# Exploring an antibody interface with a BON domain-containing protein

The target is a BON domain-containing protein from an unclassified Rubrivirga.

Target sequence, possibly a single domain: MSVSAQVLGYGLPHAIRALVERHQVARAKTTSDLSLARRLRDSVRASDLAVKGLTVYVHDGAVSLYGTVPGTTDRERVLSIVTTIPGVRRIVDHLRLADA

Starting antibody Fv, with heavy (H:) and light (L:) chains each numbered sequentially: VH: EVKLVESGGGLVKPGGSLKLSCAASGFTIKKEHMSWVRQTADKRLEWVASILNEVNIQYSGSVKGRFTISRDIARNILYLQMSSLRSEDTAMYYCARGYNYSFAYDHWGQGTLVTVSS VL: DVVVTQTPLSLPVSLGDQASISCRSSEVLDPSDGIILLEWYLQKPGQSPKLLIYKASERFPGVPDRFSGSGSGTDFTLKISRVEAEDLGVYYCFDTSSSDPKFGGGTKLEIK

Predicted structure:
Amino acid sequence: MSVSAQVLGYGLPHAIRALVERHQVARAKTTSDLSLARRLRDSVRASDLAVKGLTVYVHDGAVSLYGTVPGTTDRERVLSIVTTIPGVRRIVDHLRLADA
Amino acid sequence: EVKLVESGGGLVKPGGSLKLSCAASGFTIKKEHMSWVRQTADKRLEWVASILNEVNIQYSGSVKGRFTISRDIARNILYLQMSSLRSEDTAMYYCARGYNYSFAYDHWGQGTLVTVSS
Amino acid sequence: DVVVTQTPLSLPVSLGDQASISCRSSEVLDPSDGIILLEWYLQKPGQSPKLLIYKASERFPGVPDRFSGSGSGTDFTLKISRVEAEDLGVYYCFDTSSSDPKFGGGTKLEIK
């Protein structure tokens, strides 16, 4: 649920303000991860890469990639495209080779 | 053969600056996740900074604002510009390469020693 | 900030013993999509660290099968089924699940 909690600061006990601030930070981080995941999926699709069943998860800029590629060159091309997107801190490679 | 060779360490006074270099051979750093990791005298390891490319750079909280990671693609060299050095920055500084753009470091150099002492 | 605690600090063994080294993170390494970002390294005397295990349980190519990693949540373990002389040194876990990755303090595996 989206809440405009940034105006809750005055008149509240310190512990409640701290809790609200932590929830706002967590929500902003989740939104940033979802936006990055969408941009990653869009970039891979636009590049017409040979990857089947691409699934992208993002947690705090760590990008997990699942899917199947024909070979190691195709894996490298997918990984290389992903690194060009701002906000990628590291990659967790779960791509499989087609014969694996 | 993949090889990483750090250099540029030395003795420096608090508040001083040093620039570390890591010469890479056997691969191109342009397409790699490169990091600096330091080891203090008590053998603790600390991640310092990482670069995937010029739009994806990260720093540990302990060095942010004081250190700058960069690279020279043409010469295949990774750099760490250190400024406002403190005694707690005294360490062996390693250059490391991340397996498949990760923080799983499959290659390390031998390190270069930085000593910050008055 | 994430705090990563290794135990024991020193682990004396005889060659051929099983050894077990613990790594605990102050935050849960959330596996909601199967991502467990924890690595194990061995640093032999006078050498740089070497990667043993990544993703908590996957052996890096060339690492002997006597090394195994396991765990979930906040608690992870590196096991060596039969310690050999080449296994002596300091073991580190590395929690890379957050934006500020943290190493454990190290566990020295040594002959008793």

Every structure and outcome here comes from computational prediction, and none was measured.

## 1. L:Gly34Lys + L:Ser97Trp

In the starting design, L:Gly34 in CDR-L1 grazes target Tyr66, while L:Ser97 in CDR-L3 makes a backbone hydrogen bond to target Arg90. The variant is predicted to bind far better and becomes the current lead.

L:Lys34 rests against target Tyr57 and makes backbone hydrogen bonds to Ser64 and Tyr66. L:Trp97 both packs against and hydrogen-bonds to target His59. The larger side chains probably cover surface the small ones could not reach, though their contributions cannot be separated.

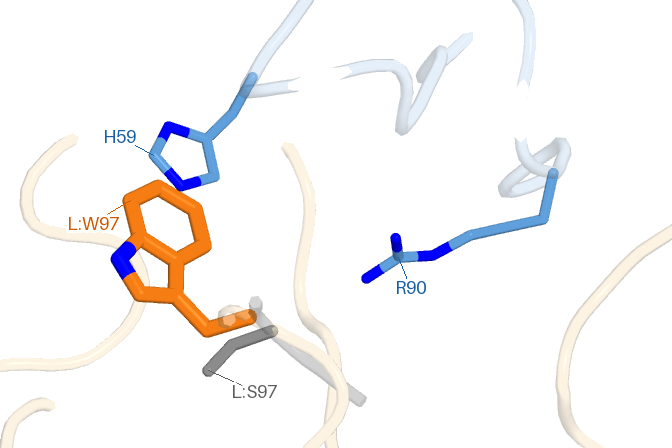
L:Ser97Trp with target His59 and Arg90, showing the old side chain in gray, the new one in orange and target residues in blue. These views use one predicted model apiece and draw its polar contacts as dashes; the description keeps to bonds found in a majority of the models.

## 2. L:Asp33Glu

L:Asp33 in CDR-L1 only brushes target Tyr66. Predicted binding is essentially unchanged, and the current lead stays. Glutamate makes the same marginal contact, suggesting that extending the negative charge by one carbon offers little here.

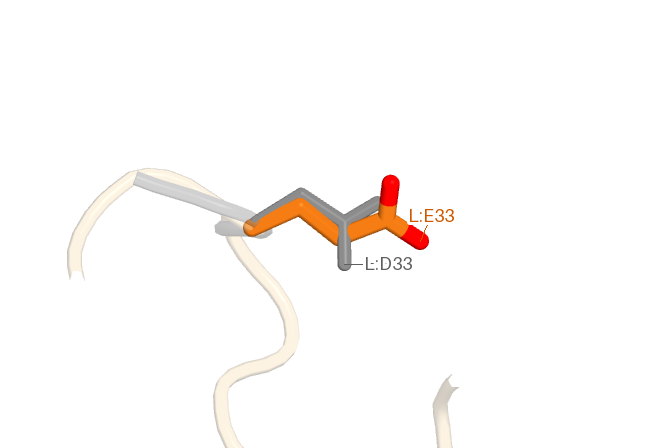
L:Asp33Glu, with no target residue near enough to draw.

## 3. H:Leu52Phe + L:Thr96Ile

H:Leu52 in CDR-H2 lies against target Val88 and Arg89, and L:Thr96 in CDR-L3 makes a backbone hydrogen bond to target Arg90. The pair is expected to hurt and is dropped.

L:Ile96 keeps its bond, and H:Phe52 adds packing with target Thr83 and Ile91. However, H:Tyr101 loses its backbone-to-backbone hydrogen bond with that isoleucine. The bulkier ring may disturb this pairing, although either substitution could be responsible.

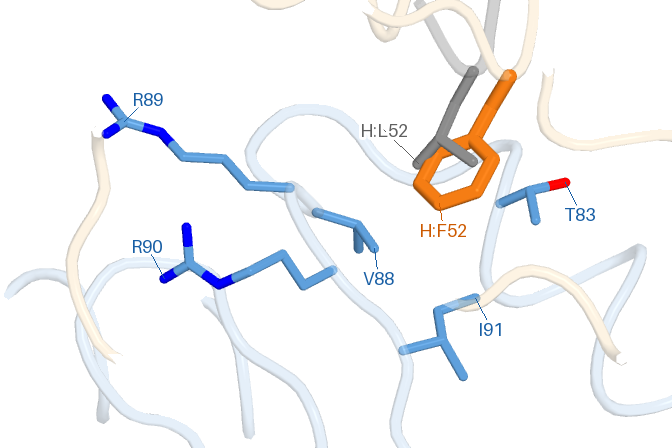
H:Leu52Phe with target Thr83, Val88, Arg89, Arg90 and Ile91.

## 4. L:Ile36Tyr

L:Ile36 in CDR-L1 touches target His94. With tyrosine here, the modelled interface deteriorates, so the current lead stands.

The tyrosine finds no stable partner. L:Asp33 engages target Tyr66 and L:Ile35 takes over target His94, but L:Lys34 loses target Tyr57, Ser64 and Tyr66. The loop appears to rearrange at a net cost.

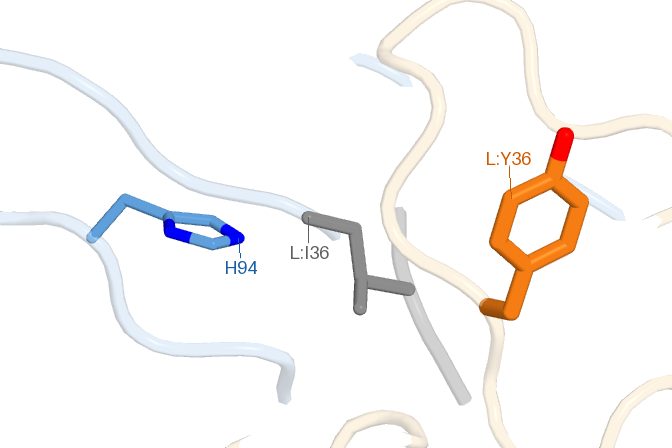
L:Ile36Tyr with target His94.

## 5. L:Leu29Asp

L:Leu29 in CDR-L1 has no consistent contact with the target. The variant is less likely to bind, by the model, and is set aside.

Aspartate also stays out of contact, while L:Ile35 loses its packing against target Ser64. The leucine may support the loop from within, a hydrophobic role that a charged residue would fill poorly.

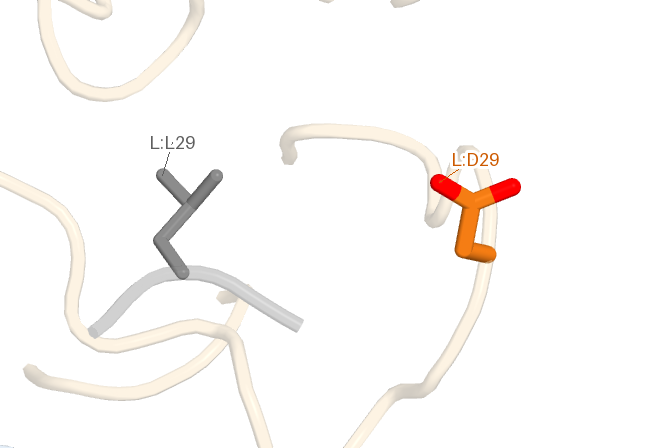
L:Leu29Asp, with the old binder overlaid on the new pose and no target residue close enough to show.

## 6. H:Phe103Pro

H:Phe103 in CDR-H3 packs against target Arg90. Predicted binding is stronger with proline, and this variant becomes the current lead.

Proline preserves that packing. L:Thr96 and L:Trp97 gain backbone hydrogen bonds to target Arg89, and L:Thr96 now bonds to target Arg90 through its side chain instead of its backbone. The smaller residue may let CDR-L3 settle more favorably, outweighing the loss of H:Leu52's contact with target Arg89 and L:Lys34's bond to target Tyr66.

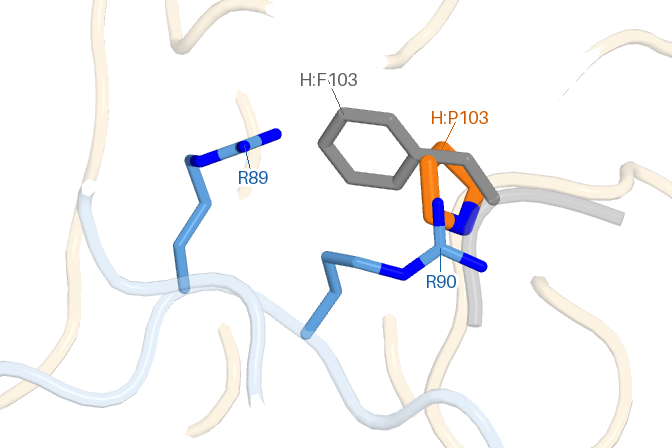
H:Phe103Pro with target Arg89 and Arg90.

## 7. H:Gln58Tyr + H:Asn100Trp

H:Gln58 in CDR-H2 leans on target Arg89, and H:Asn100 in CDR-H3 hydrogen-bonds to target Asp93. This variant is predicted to bind far worse and is discarded.

The model cannot place the antibody reliably, so there are no new contacts to interpret. One or both aromatic groups may be too large for sites held by smaller polar residues.

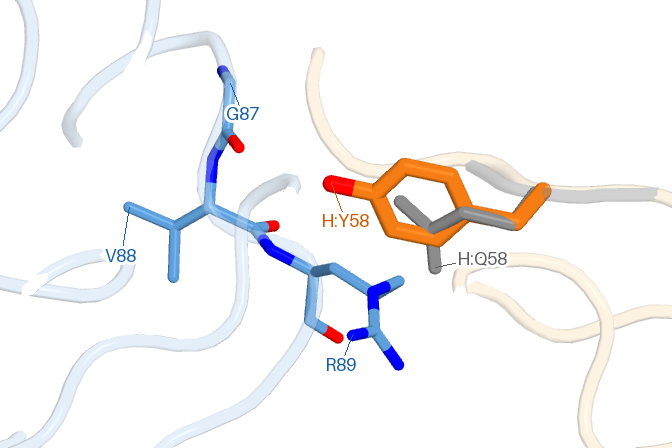
H:Gln58Tyr, with the variant overlaid on the earlier design's pose beside target Gly87, Val88 and Arg89.

## 8. H:Tyr101Arg

H:Tyr101 in CDR-H3 packs against target Leu79 and Thr83 on a helix and Ile91 on a strand, also pairing with the Ile91 backbone. Predicted binding is weaker with arginine, so tyrosine stays.

Arginine forms a salt bridge with target Glu76 and keeps the other contacts except Thr83. Meanwhile, H:Asn100 loses its bond to target Asp93. The new charge pair apparently fails to repay these losses and the cost of placing a charge beside hydrophobic residues.

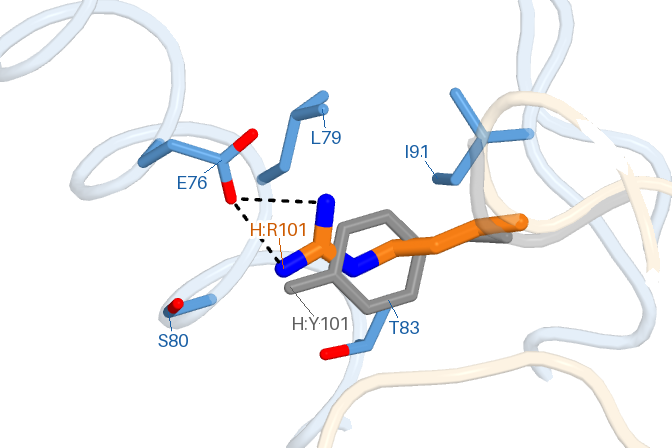
H:Tyr101Arg with target Glu76, Leu79, Ser80, Thr83 and Ile91.

## 9. H:Tyr101Ile + L:Lys34Arg

H:Tyr101 spans target Leu79, Thr83 and Ile91, while L:Lys34 touches target Tyr57. The modelled interface is about as good as before, and neither substitution is adopted.

Isoleucine retains the tyrosine's packing partners and backbone pairing, which suggests that hydrophobic coverage matters more than an aromatic ring. L:Arg34 makes no lasting contact. H:Asn100 again loses its bond to target Asp93, so that loss need not be decisive.

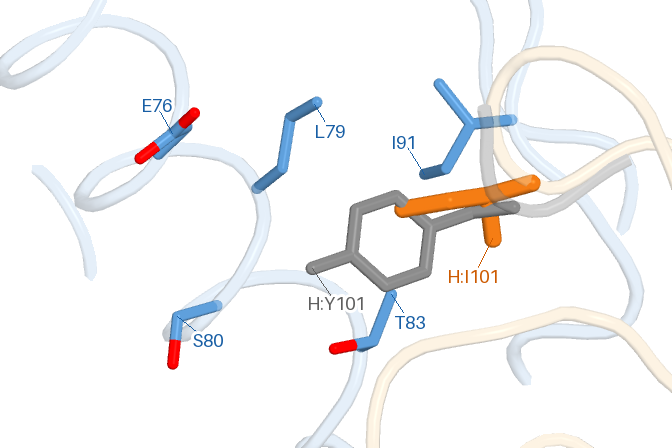
H:Tyr101Ile with target Glu76, Leu79, Ser80, Thr83 and Ile91.

## 10. H:Tyr101Asn + H:Pro103Leu

H:Tyr101 bridges the target's helix and strand, and H:Pro103 sits against target Arg90. The modelled interface deteriorates sharply, leaving the current lead in place.

H:Asn101 holds target Ile91 but loses Leu79 and Thr83. H:Leu103 still touches target Arg90, but L:Leu37 no longer does, and L:Thr96 reverts to its earlier bonding. Both the uncovered helix and renewed bulk near target Arg90 could contribute.

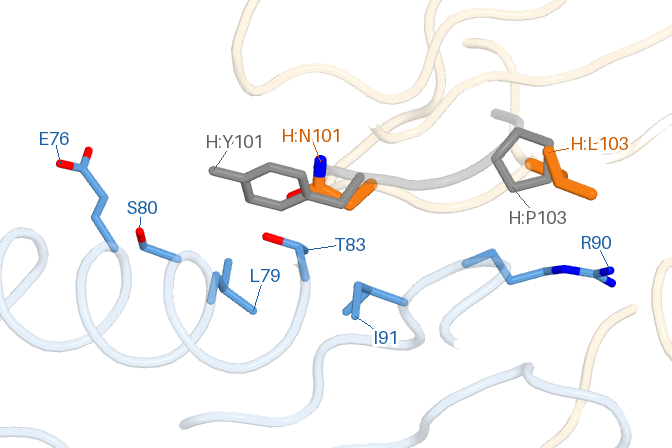
H:Tyr101Asn + H:Pro103Leu with target Glu76, Leu79, Ser80, Thr83, Arg90 and Ile91.

## 11. L:Asp33Glu

This substitution returns with H:Pro103 now present, and L:Asp33 still only skims target Tyr66. Predicted binding holds level, and aspartate is retained. Glutamate has no steady partner, so its extra reach again seems to go unused.

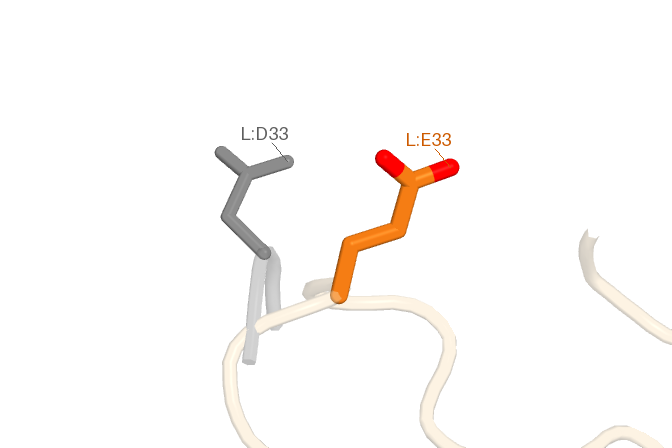
L:Asp33Glu, with no target residue within drawing distance.

## 12. L:Trp97Gln

L:Trp97 packs against and hydrogen-bonds to target His59, with a backbone bond to target Arg89. The variant is about as likely to bind, by the model, and the current lead is kept.

Glutamine preserves only the backbone bond. Elsewhere, L:Asp33 bonds to target Ser64 and L:Ile35 meets target Val92, while L:Lys34 leaves target Tyr57. Either the gains compensate or the tryptophan's contacts matter less than they appear to.

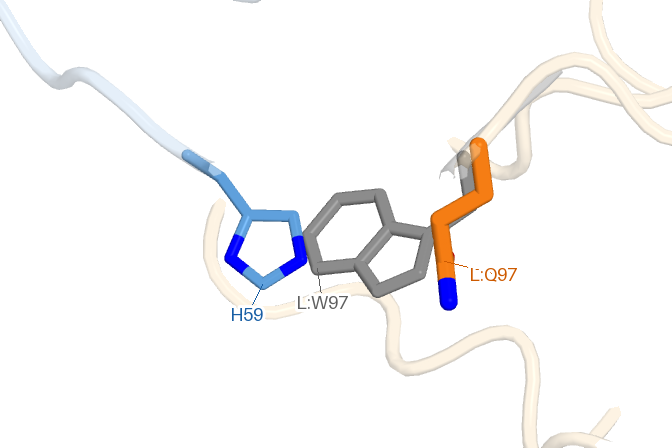
L:Trp97Gln with target His59.

## 13. L:Lys55Leu + L:Ser99Phe

L:Lys55 in CDR-L2 hydrogen-bonds to the backbone of target Asp93. L:Ser99 in CDR-L3 hydrogen-bonds to target Asp60 and touches Arg89. The pair is expected to make little difference and is not carried forward.

L:Leu55 now packs against target Val92 and L:Phe99 against target Asp60. The new packing may roughly balance the lost hydrogen bonds.

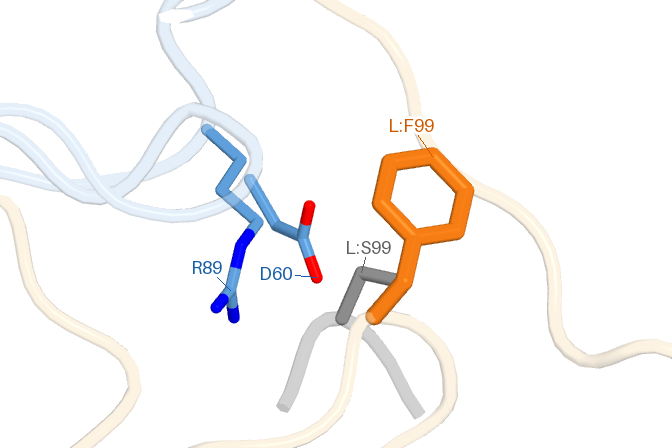
L:Ser99Phe with target Asp60 and Arg89.

## 14. H:Gln58Asn + H:Asn100Gly

H:Gln58 contacts target Arg89, while H:Asn100 donates a hydrogen bond to target Asp93. The variant is predicted to bind worse and is dropped.

H:Asn58 still reaches the arginine, but H:Gly100 loses the bond and merely grazes target Ile91. The missing side chain and glycine's flexibility are plausible causes, though the shortening of H:Gln58 may share responsibility.

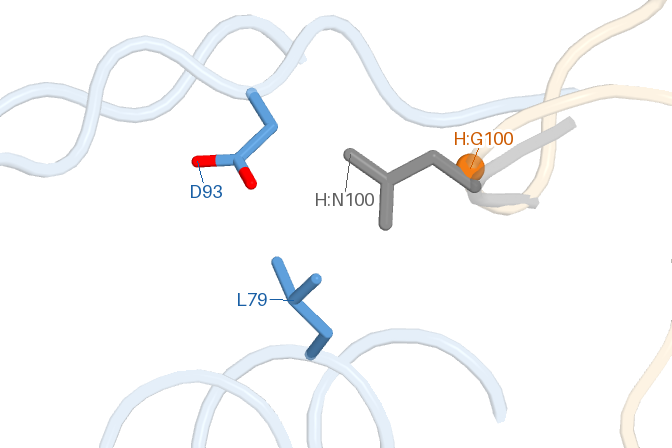
H:Asn100Gly with target Leu79 and Asp93.

## 15. L:Ile35Val + L:Ile36Tyr

In the current lead's CDR-L1, L:Ile35 lightly touches target Val92 and L:Ile36 has no stable target contact. The modelled interface improves, making this variant the current lead.

L:Val35 packs against target His94, L:Ser32 meets target Tyr57, and L:Asp33 packs against and hydrogen-bonds to target Tyr66. L:Lys34 and L:Ser99 give up packing with target Tyr57 and Arg89, respectively, and L:Tyr36 has no steady partner. Since L:Ile36Tyr alone is predicted to hurt in variant 4, its effect probably depends on context. The smaller valine may help the loop accommodate it, but H:Pro103 is also new since then.

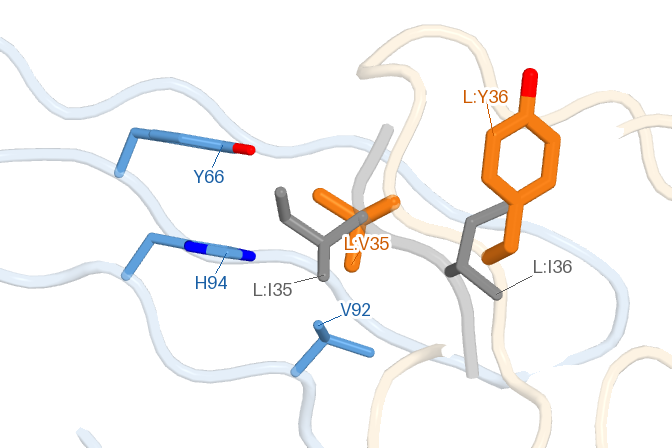
L:Ile35Val + L:Ile36Tyr with target Tyr66, Val92 and His94.

## The final design and what the target wants

Variant 15 is the best overall, carrying H:Phe103Pro + L:Gly34Lys + L:Ile35Val + L:Ile36Tyr + L:Ser97Trp. It is predicted to bind far better than the start, with a confidently modelled interface.

Final sequence: VH: EVKLVESGGGLVKPGGSLKLSCAASGFTIKKEHMSWVRQTADKRLEWVASILNEVNIQYSGSVKGRFTISRDIARNILYLQMSSLRSEDTAMYYCARGYNYSPAYDHWGQGTLVTVSS VL: DVVVTQTPLSLPVSLGDQASISCRSSEVLDPSDKVYLLEWYLQKPGQSPKLLIYKASERFPGVPDRFSGSGSGTDFTLKISRVEAEDLGVYYCFDTWSSDPKFGGGTKLEIK

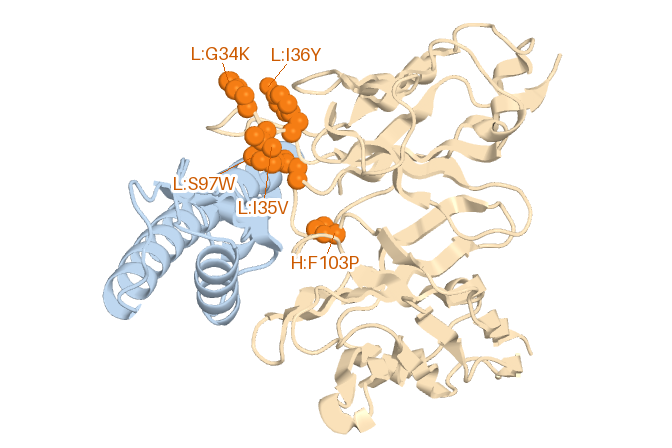
The whole final complex, with the target pale blue, the binder pale orange and side chains that differ from the start as orange spheres.

The predictions favor a CDR-H3 that covers target Leu79, Thr83 and Ile91 while pairing with the Ile91 backbone. H:Tyr101 does this, and isoleucine appears tolerated, whereas the arginine and asparagine variants fare worse. Nearby, the model prefers compact H:Pro103 against target Arg90 and modest polar side chains, H:Asn100 and H:Gln58, facing target Asp93 and Arg89. H:Asn53 and H:Asn56 hydrogen-bond to the target backbone in the stretch from Thr83 to Val88, though no variant tests them.

In the light chain, the favored design has CDR-L3 hydrogen-bonding to target His59, Asp60, Arg89 and Arg90, with some latitude in the side chains at L:Trp97 and L:Ser99. CDR-L1 meets target Tyr57, Tyr66 and His94 through the small residues L:Ser32, L:Asp33 and L:Val35, and its substitutions are best judged together.

The predictions argue against a negative charge in place of L:Leu29, against enlarging H:Leu52 and L:Thr96 together, and against making H:Gln58 and H:Asn100 both aromatic or both smaller. They also caution against adding a contact at the expense of the packing and backbone pairing that H:Tyr101 already provides.